The target is a PAP2 family phosphatase from Paeniroseomonas aquatica, possibly a single domain of the full protein.

Target sequence: METPIRERGLRQNEFESQTAATSLTSSTFSGHCLQGIVAGCAVFEVWQHNNLLRSADSAACLAQFSVDIGDRRVFAGVHYPTDNVASWILAMNLIPHIFKEPEPILKFAKFAITERSHVYKELQKRATATVALTKPIAALDAALSI

The starting design was a 68-residue minibinder: SSLKIIIEAGDDTRVVRFDDPDVSVEENKEIARELKRLLRQLDGDRSTLVVTEDRDGNINVRITTQVN

Folding the sequences together gives this model.
Amino acid sequence: METPIRERGLRQNEFESQTAATSLTSSTFSGHCLQGIVAGCAVFEVWQHNNLLRSADSAACLAQFSVDIGDRRVFAGVHYPTDNVASWILAMNLIPHIFKEPEPILKFAKFAITERSHVYKELQKRATATVALTKPIAALDAALSI
Amino acid sequence: SSLKIIIEAGDDTRVVRFDDPDVSVEENKEIARELKRLLRQLDGDRSTLVVTEDRDGNINVRITTQVN
């Protein structure tokens, strides 16, 4: 049976998804990116609680899944890298409202973004050379607590 | 279209639902396919993934994993 906390999280996702659908010509959310990272977090929550993530490779594969969904959209040219940044910031803010024990989920999401996203790594390389990226990257790093 | 993911293992259940008009039915199916691929890499035969699509193109994914 679904709980009120789960319904609250679902309504928040619906609101944020509507916001992310507003524009392709400016900084917007990537709904697919948000879906990937939150889905990965949901699997992580259940599997970690049931001791189903027995190796570093298992957690890394799940983390890779969690960011590949959104990264592929950027490489396909249908989303800007900053759309992923917006979606990741949103995910970090939603996790405490979706998940009962958010601390390990937040650590997993941070690991997935910072260690497994090629888009994140490329943005970090370009931050020193591109003024337009400074504020979005700083906002993301703050949401990730780094 | 909407995507609903239900993850079950032991006594635990997590449900997440996404309703994004800019994500197509085929894009929601992509997430389901990638989840299936992930499960085959990690759990072998311990996980069952069932994907259903309703008349409106809403995708439901149920993942059930056997615990020890």
């Amino acid at each position: 049976m679904e709980t009120p906390i789960r319904e609250r999280g679902l309504r928040q996702n619906e609101f944020e998804s509507q916001t992310a659908a507003t524009s392709l010509t400016s900084s917007t959310f990537s709904g697919h990116c948000l879906q990937g990272i939150v889905a990965g977090c949901a699997v992580f929550e259940v599997w970690q609680h049931n001791n189903l993530l027995r190796s570093a490779d298992s957690a890394a594969c799940l983390a890779q899944f969690s960011v590949d969904i959104g990264d592929r959209r950027v490489f396909a040219g249908v989303h800007y890298p900053t759309d992923n940044v917006a979606s990741w910031i949103l995910a970090m803010n939603l996790i405490p409202h979706i998940f009962k024990e958010p601390e390990p989920i937040l650590k997993f999401a941070k690991f997935a973004i910072t260690e497994r996203s090629h888009v994140y790594k490329e943005l970090q390389k370009r931050a020193t050379a591109t003024v337009a990226l400074t504020k979005p990257i700083a906002a993301l790093d703050a949401a990730l607590s780094i | 279209s909407s995507l609903k993911i239900i993850i079950e293992a032991g006594d635990d259940t997590r449900v997440v639902r996404f309703d994004d008009p800019d994500v197509s039915v085929e894009e929601n199916k992509e997430i389901a396919r990638e989840l299936k691929r992930l499960l085959r890499q990690l759990d072998g035969d311990r996980s069952t993934l069932v994907v259903t699509e309703d008349r409106d193109g809403n995708i439901n994914v149920r993942i059930t994993t056997q615990v020890n």

The site was mostly helical, spanning target residues G31 to N50 and S58 to R73, with I98 and loop residues such as L52 and F99 also taking part. The binder met it with its strands and first helix. All structures and binding effects described here came from computation rather than measurement.

## Candidate 1: K4R/F18M/D19S

On the binder's second strand, F18 packed against target Q35 and V38. K4 and D19, also in strands, had no lasting target contact. The modelled verdict on K4R/F18M/D19S was strongly detrimental. M18 reached the same partners, but binder N28 lost its hydrogen bond to target Q35. A flexible chain may have replaced the ring poorly, though its effect was not isolated.

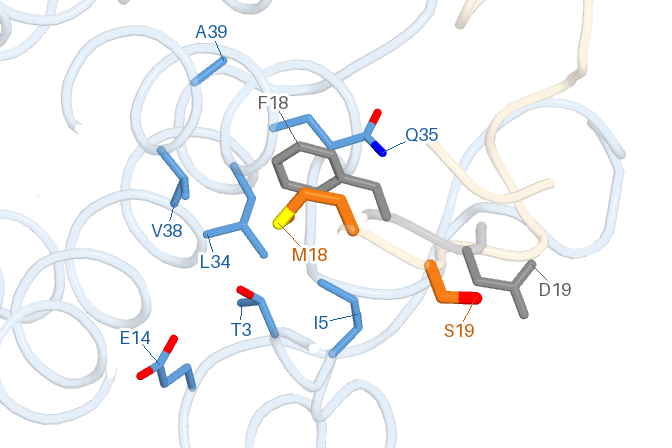
F18M and D19S near target Q35, V38 and A39, with old side chains gray, new ones orange and target residues blue. Each close-up shows one of several predicted models, with close polar atoms joined by dashes; only those that persist from model to model count as bonds in the text.

## Candidate 2: D20N/I31R/R46M

Binder I31, in the helix, lay against target H32, Q35 and I69. Strand residue D20 grazed target G31, and loop residue R46 sat near the like charge of target R54. The D20N/I31R/R46M variant showed greatly reduced predicted binding. It could not be placed reliably on the target. Putting a long, charged side chain at a nonpolar packing position was one plausible cause.

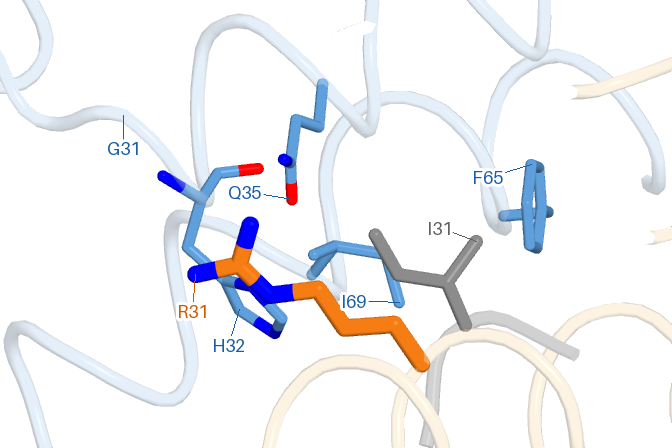
I31R overlaid on the earlier design's pose, near target H32, Q35 and I69.

## Candidate 3: P21S/L35E/R46Q

Binder L35, in the helix, rested on target F65. In the loops, P21 made no regular contact and R46 neighboured target R54. The predicted consequence of P21S/L35E/R46Q was much weaker binding, with no dependable binding geometry. Burying a carboxylate beside an aromatic ring was probably costly, although the other substitutions may have contributed.

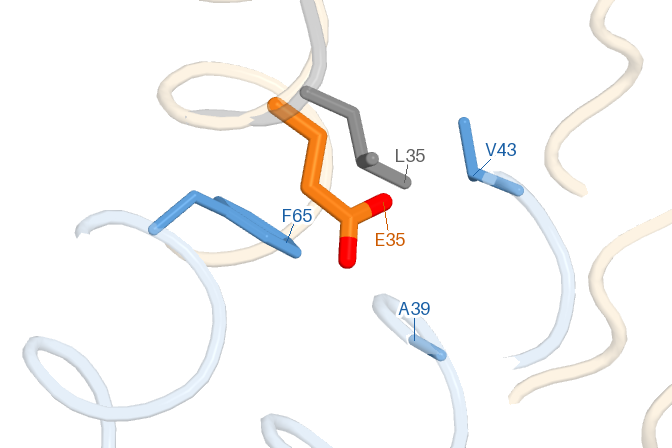
L35E superimposed on the earlier design's pose, with target A39, V43 and F65.

## Candidate 4: D22N

Binder D22 sat in a loop without a persistent target partner. The binder with D22N was predicted to roughly match the current lead, still the starting design, and was not kept. N22 also stayed clear of the target, which probably explained why the charge mattered little.

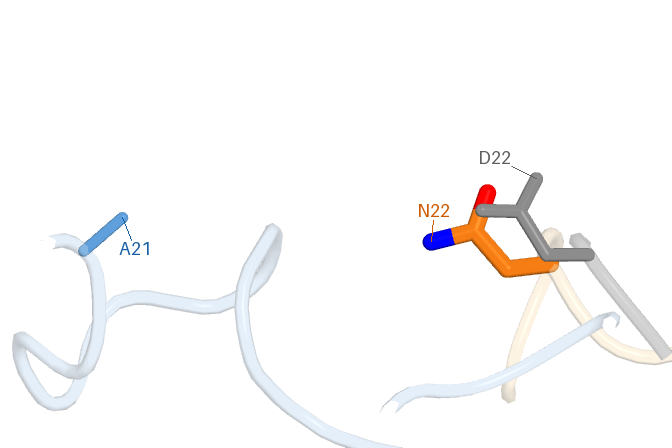
D22N, with target A21.

## Candidate 5: L39V

Binder L39, in the helix, packed against target W47. Introduced into the current lead, L39V produced essentially no net change in computed binding and was not adopted. V39 still met W47. Binder D43 gained packing on that ring while binder T65 lost its hydrogen bond to it, suggesting that small adjustments accommodated the shorter side chain.

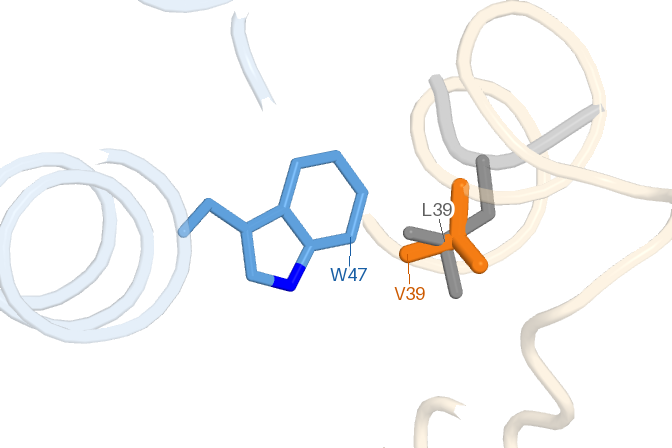
L39V beside target W47.

## Candidate 6: F18L

This substitution changed only binder F18, the strand residue lying on target Q35 and V38. Modelling judged F18L highly detrimental. L18 kept both partners, while hydrogen bonds from binder A9 to target N50 and binder E30 to target H32 disappeared. Hydrophobicity alone seemed insufficient here: leucine, like methionine, lacks phenylalanine's broad, flat face.

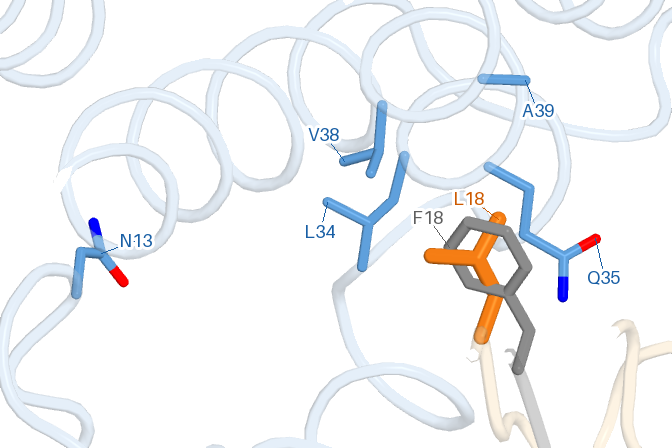
F18L near target L34, Q35, V38 and A39.

## Candidate 7: R14K/E30D/Q41R

Binder R14, on the second strand, formed a salt bridge with target E45, hydrogen-bonded to the I98 backbone and packed on A42 and F99. In the binder's helix, E30 bonded to target H32 and R72, while Q41 had no steady partner. The R14K/E30D/Q41R variant showed improved predicted binding and became the current lead.

K14 preserved both polar links and packed against target E45, V46 and F99. D30 kept its bonds and added packing on H32, and R41 remained unengaged. Shorter side chains of the same charge may have fitted more snugly, but no single substitution could be credited.

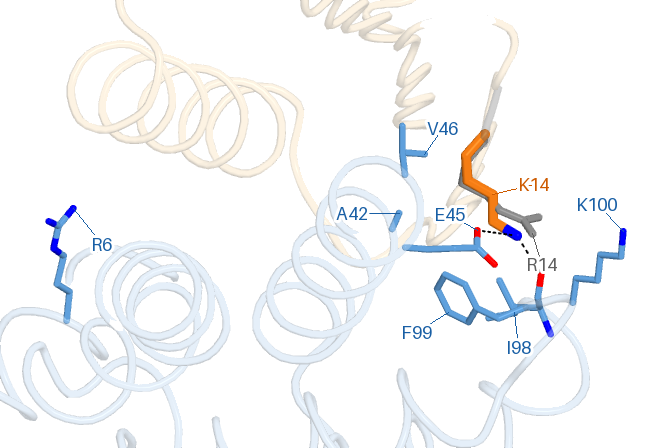
R14K among target A42, E45, V46, I98 and F99.

## Candidate 8: D12E/E27A/L38I

Binder strand residue D12 hydrogen-bonded to target H49 and N50. From the binder's helix, E27 formed a salt bridge with target R73, and L38 touched C61, L62 and F65. D12E/E27A/L38I sharply weakened computed binding. E12 kept its hydrogen bonds but approached the negative charge of target E45, A27 gave up the salt bridge, and I38 lost L62. Any of these could have contributed.

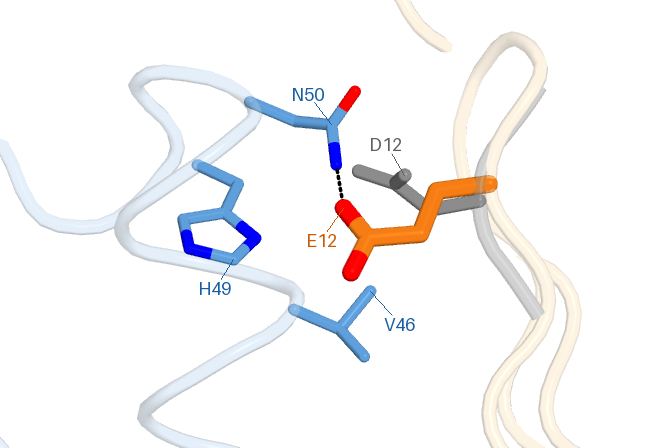
D12E near target V46, H49 and N50.

## Candidate 9: I7W/V16L/Q66W

On the binder's strands, I7 nestled against target A42, V43 and V46, and V16 touched A42. Loop residue Q66 only brushed target L52. The binder with I7W/V16L/Q66W was predicted to fall far short of the current lead. No convincing complex emerged, perhaps because the enlarged strand residues crowded the target helix around A42.

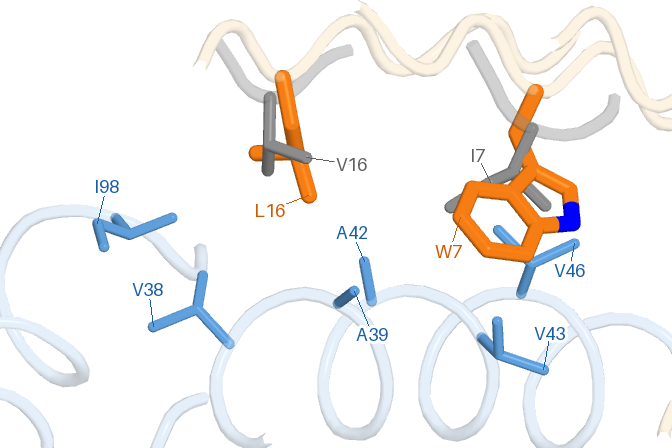
I7W and V16L near target A42, V43 and V46.

## Candidate 10: I31K/L35R/L38F

These binder helix positions formed a nonpolar stripe, with I31 on target H32, Q35 and I69, L35 on F65, and L38 on C61, L62 and F65. In the current lead, I31K/L35R/L38F produced a large loss in predicted binding and left the placement uncertain. Adding two charges and a bulky ring likely disrupted the stripe's fit.

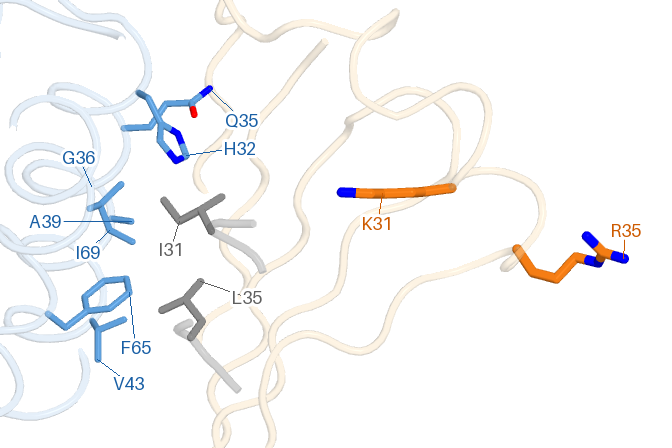
I31K and L35R laid over the earlier design's pose, near target H32, Q35, F65 and I69.

## Candidate 11: F18Y

F18Y added a hydroxyl to the binder ring that packed on target Q35 and V38. The computed verdict was strongly detrimental. Y18 retained Q35 but lost V38, and binder V23 came away from target G31 and Q35. Together with the methionine and leucine variants, this suggested a space closely fitted to an unmodified phenyl ring.

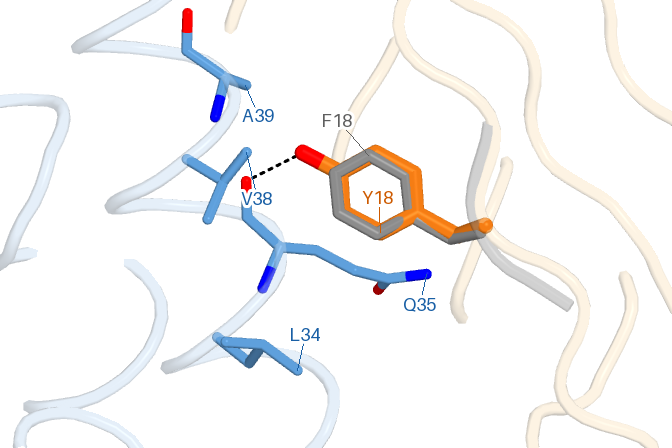
F18Y near target L34, Q35, V38 and A39.

## Candidate 12: A9K/R46K/T65L

Binder strand residue A9 made a backbone hydrogen bond to target N50. T65, on the fourth strand, hydrogen-bonded to target W47 and touched L52, which binder R46 also skimmed. The A9K/R46K/T65L variant showed far lower modelled binding. K9 still bonded to N50 and K46 changed little, but binder D12 lost its bonds to target H49 and N50. L65 packed on target V46 and W47 without a hydroxyl to bond with. Disturbing this polar network may have caused the drop.

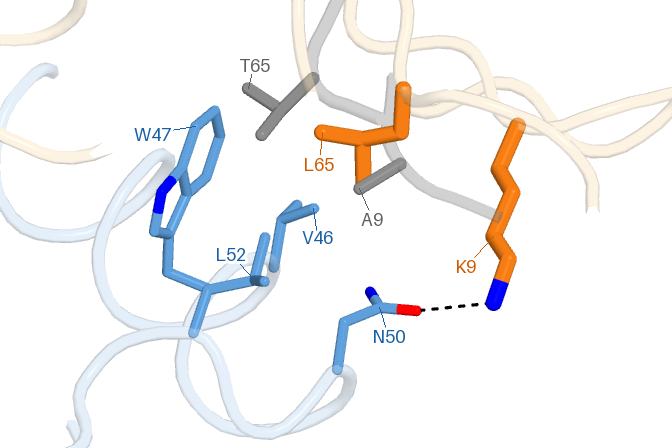
T65L and A9K, with target V46, W47, N50 and L52.

## Candidate 13: I31R/E34F/L35D

In the binder's helix, I31 contacted target H32, Q35 and I69, and L35 contacted F65. Between them, E34 lay across target F65 and I69 and paired with R72. The expected consequence of I31R/E34F/L35D was severely weakened binding, with no trustworthy bound arrangement. Charging two nonpolar positions while removing a salt bridge probably mismatched this surface.

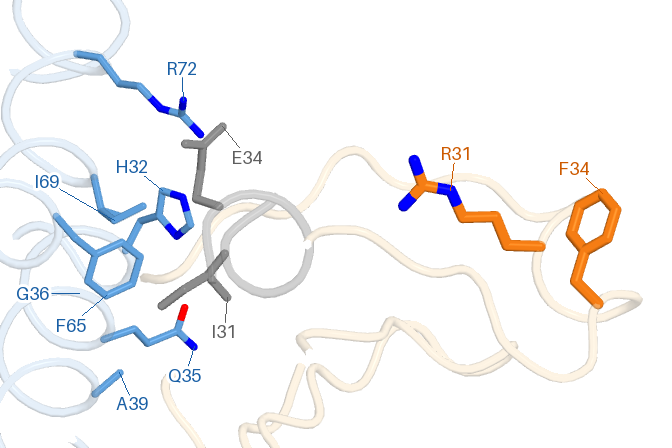
I31R and E34F overlaid on the earlier design's pose, near target H32, F65, I69 and R72.

## Candidate 14: D43M

Binder D43, late in the helix, made only glancing contact with target W47. The binder with D43M was predicted to outbind the current lead and replaced it. M43 packed against both W47 and target L52. A longer, nonpolar side chain likely covered this hydrophobic patch better than a carboxylate, which favors contact with water.

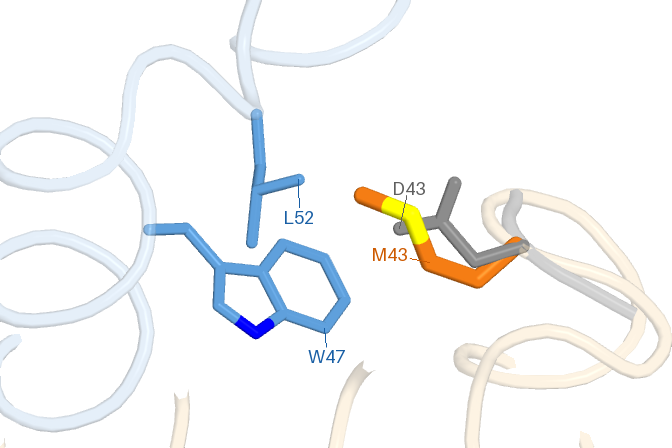
D43M beside target W47 and L52.

## Candidate 15: I7N

Binder I7, on the first strand, sat against target A42, V43 and V46. Introduced into the current lead, I7N produced a steep loss in predicted binding. N7 hydrogen-bonded to the A42 backbone but kept packing only on V46, and binder K14 lost its salt bridge with target E45. The new bond apparently could not compensate for the lost nonpolar fit.

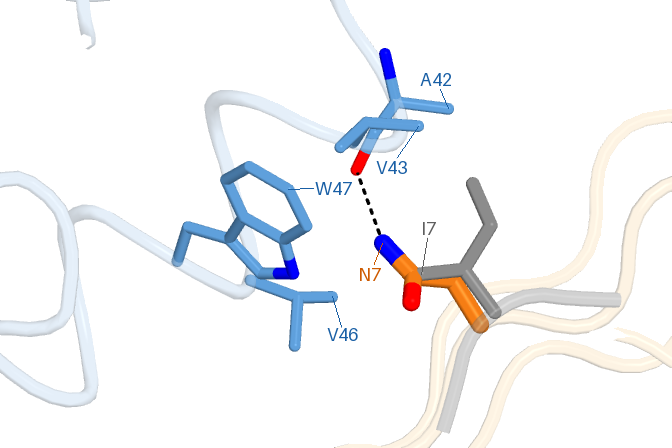
I7N among target A42, V43, V46 and W47.

## Candidate 16: L3W/D22S/V23K

Binder strand residue L3 lightly touched target Q35. In the binder's loop, D22 grazed target S26, and V23 packed on G31 and Q35. Modelling found L3W/D22S/V23K detrimental. W3 hydrogen-bonded to Q35, but binder N28 lost its own bond there, and S22 made no lasting contact. K23 bonded to target H32 while approaching the positive R73. Repulsion and the displaced bond may have outweighed the new contacts.

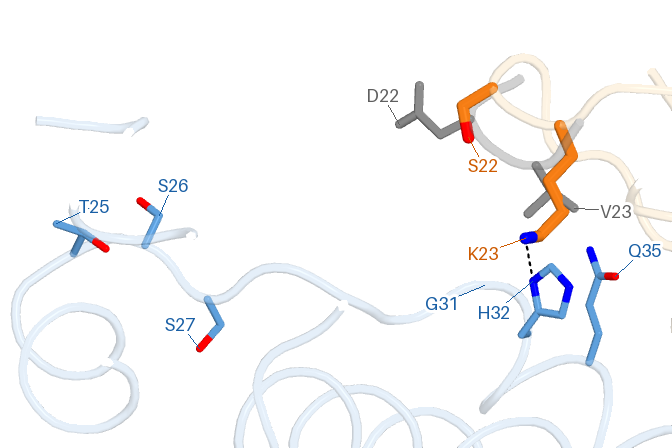
V23K and D22S near target S26, G31, H32 and Q35.

## Final design and target preferences

The best design was candidate 14, carrying R14K/E30D/Q41R/D43M. It was predicted to bind far better than the start, through a confidently modelled interface.

Final sequence: SSLKIIIEAGDDTKVVRFDDPDVSVEENKDIARELKRLLRRLMGDRSTLVVTEDRDGNINVRITTQVN

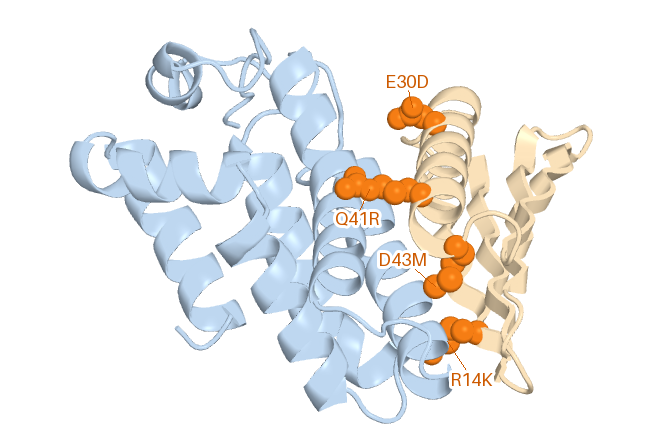
The final complex, with the target pale blue, the binder pale orange and side chains that differ from the start as orange spheres.

On the binder's strands, the predictions favored isoleucine at 7 against target A42, V43 and V46, and phenylalanine at 18 against Q35 and V38. On its helix, they favored methionine at 43 over target W47 and L52, with leucine or valine at 39. They also supported keeping binder I31, L35 and L38 along the target surface around F65 and I69, though that evidence came from combined substitutions.

The preferred designs surrounded this core with matched polar groups: a positive residue at binder 14 for target E45, acids at binder 27 and 34 for target R73 and R72, and binder A9, D12 and T65 bonding to target N50 or W47. The predictions argued against polar or charged residues in the core, added bulk near target A42, any tested replacement of binder F18, and new charges beside like charges on the target.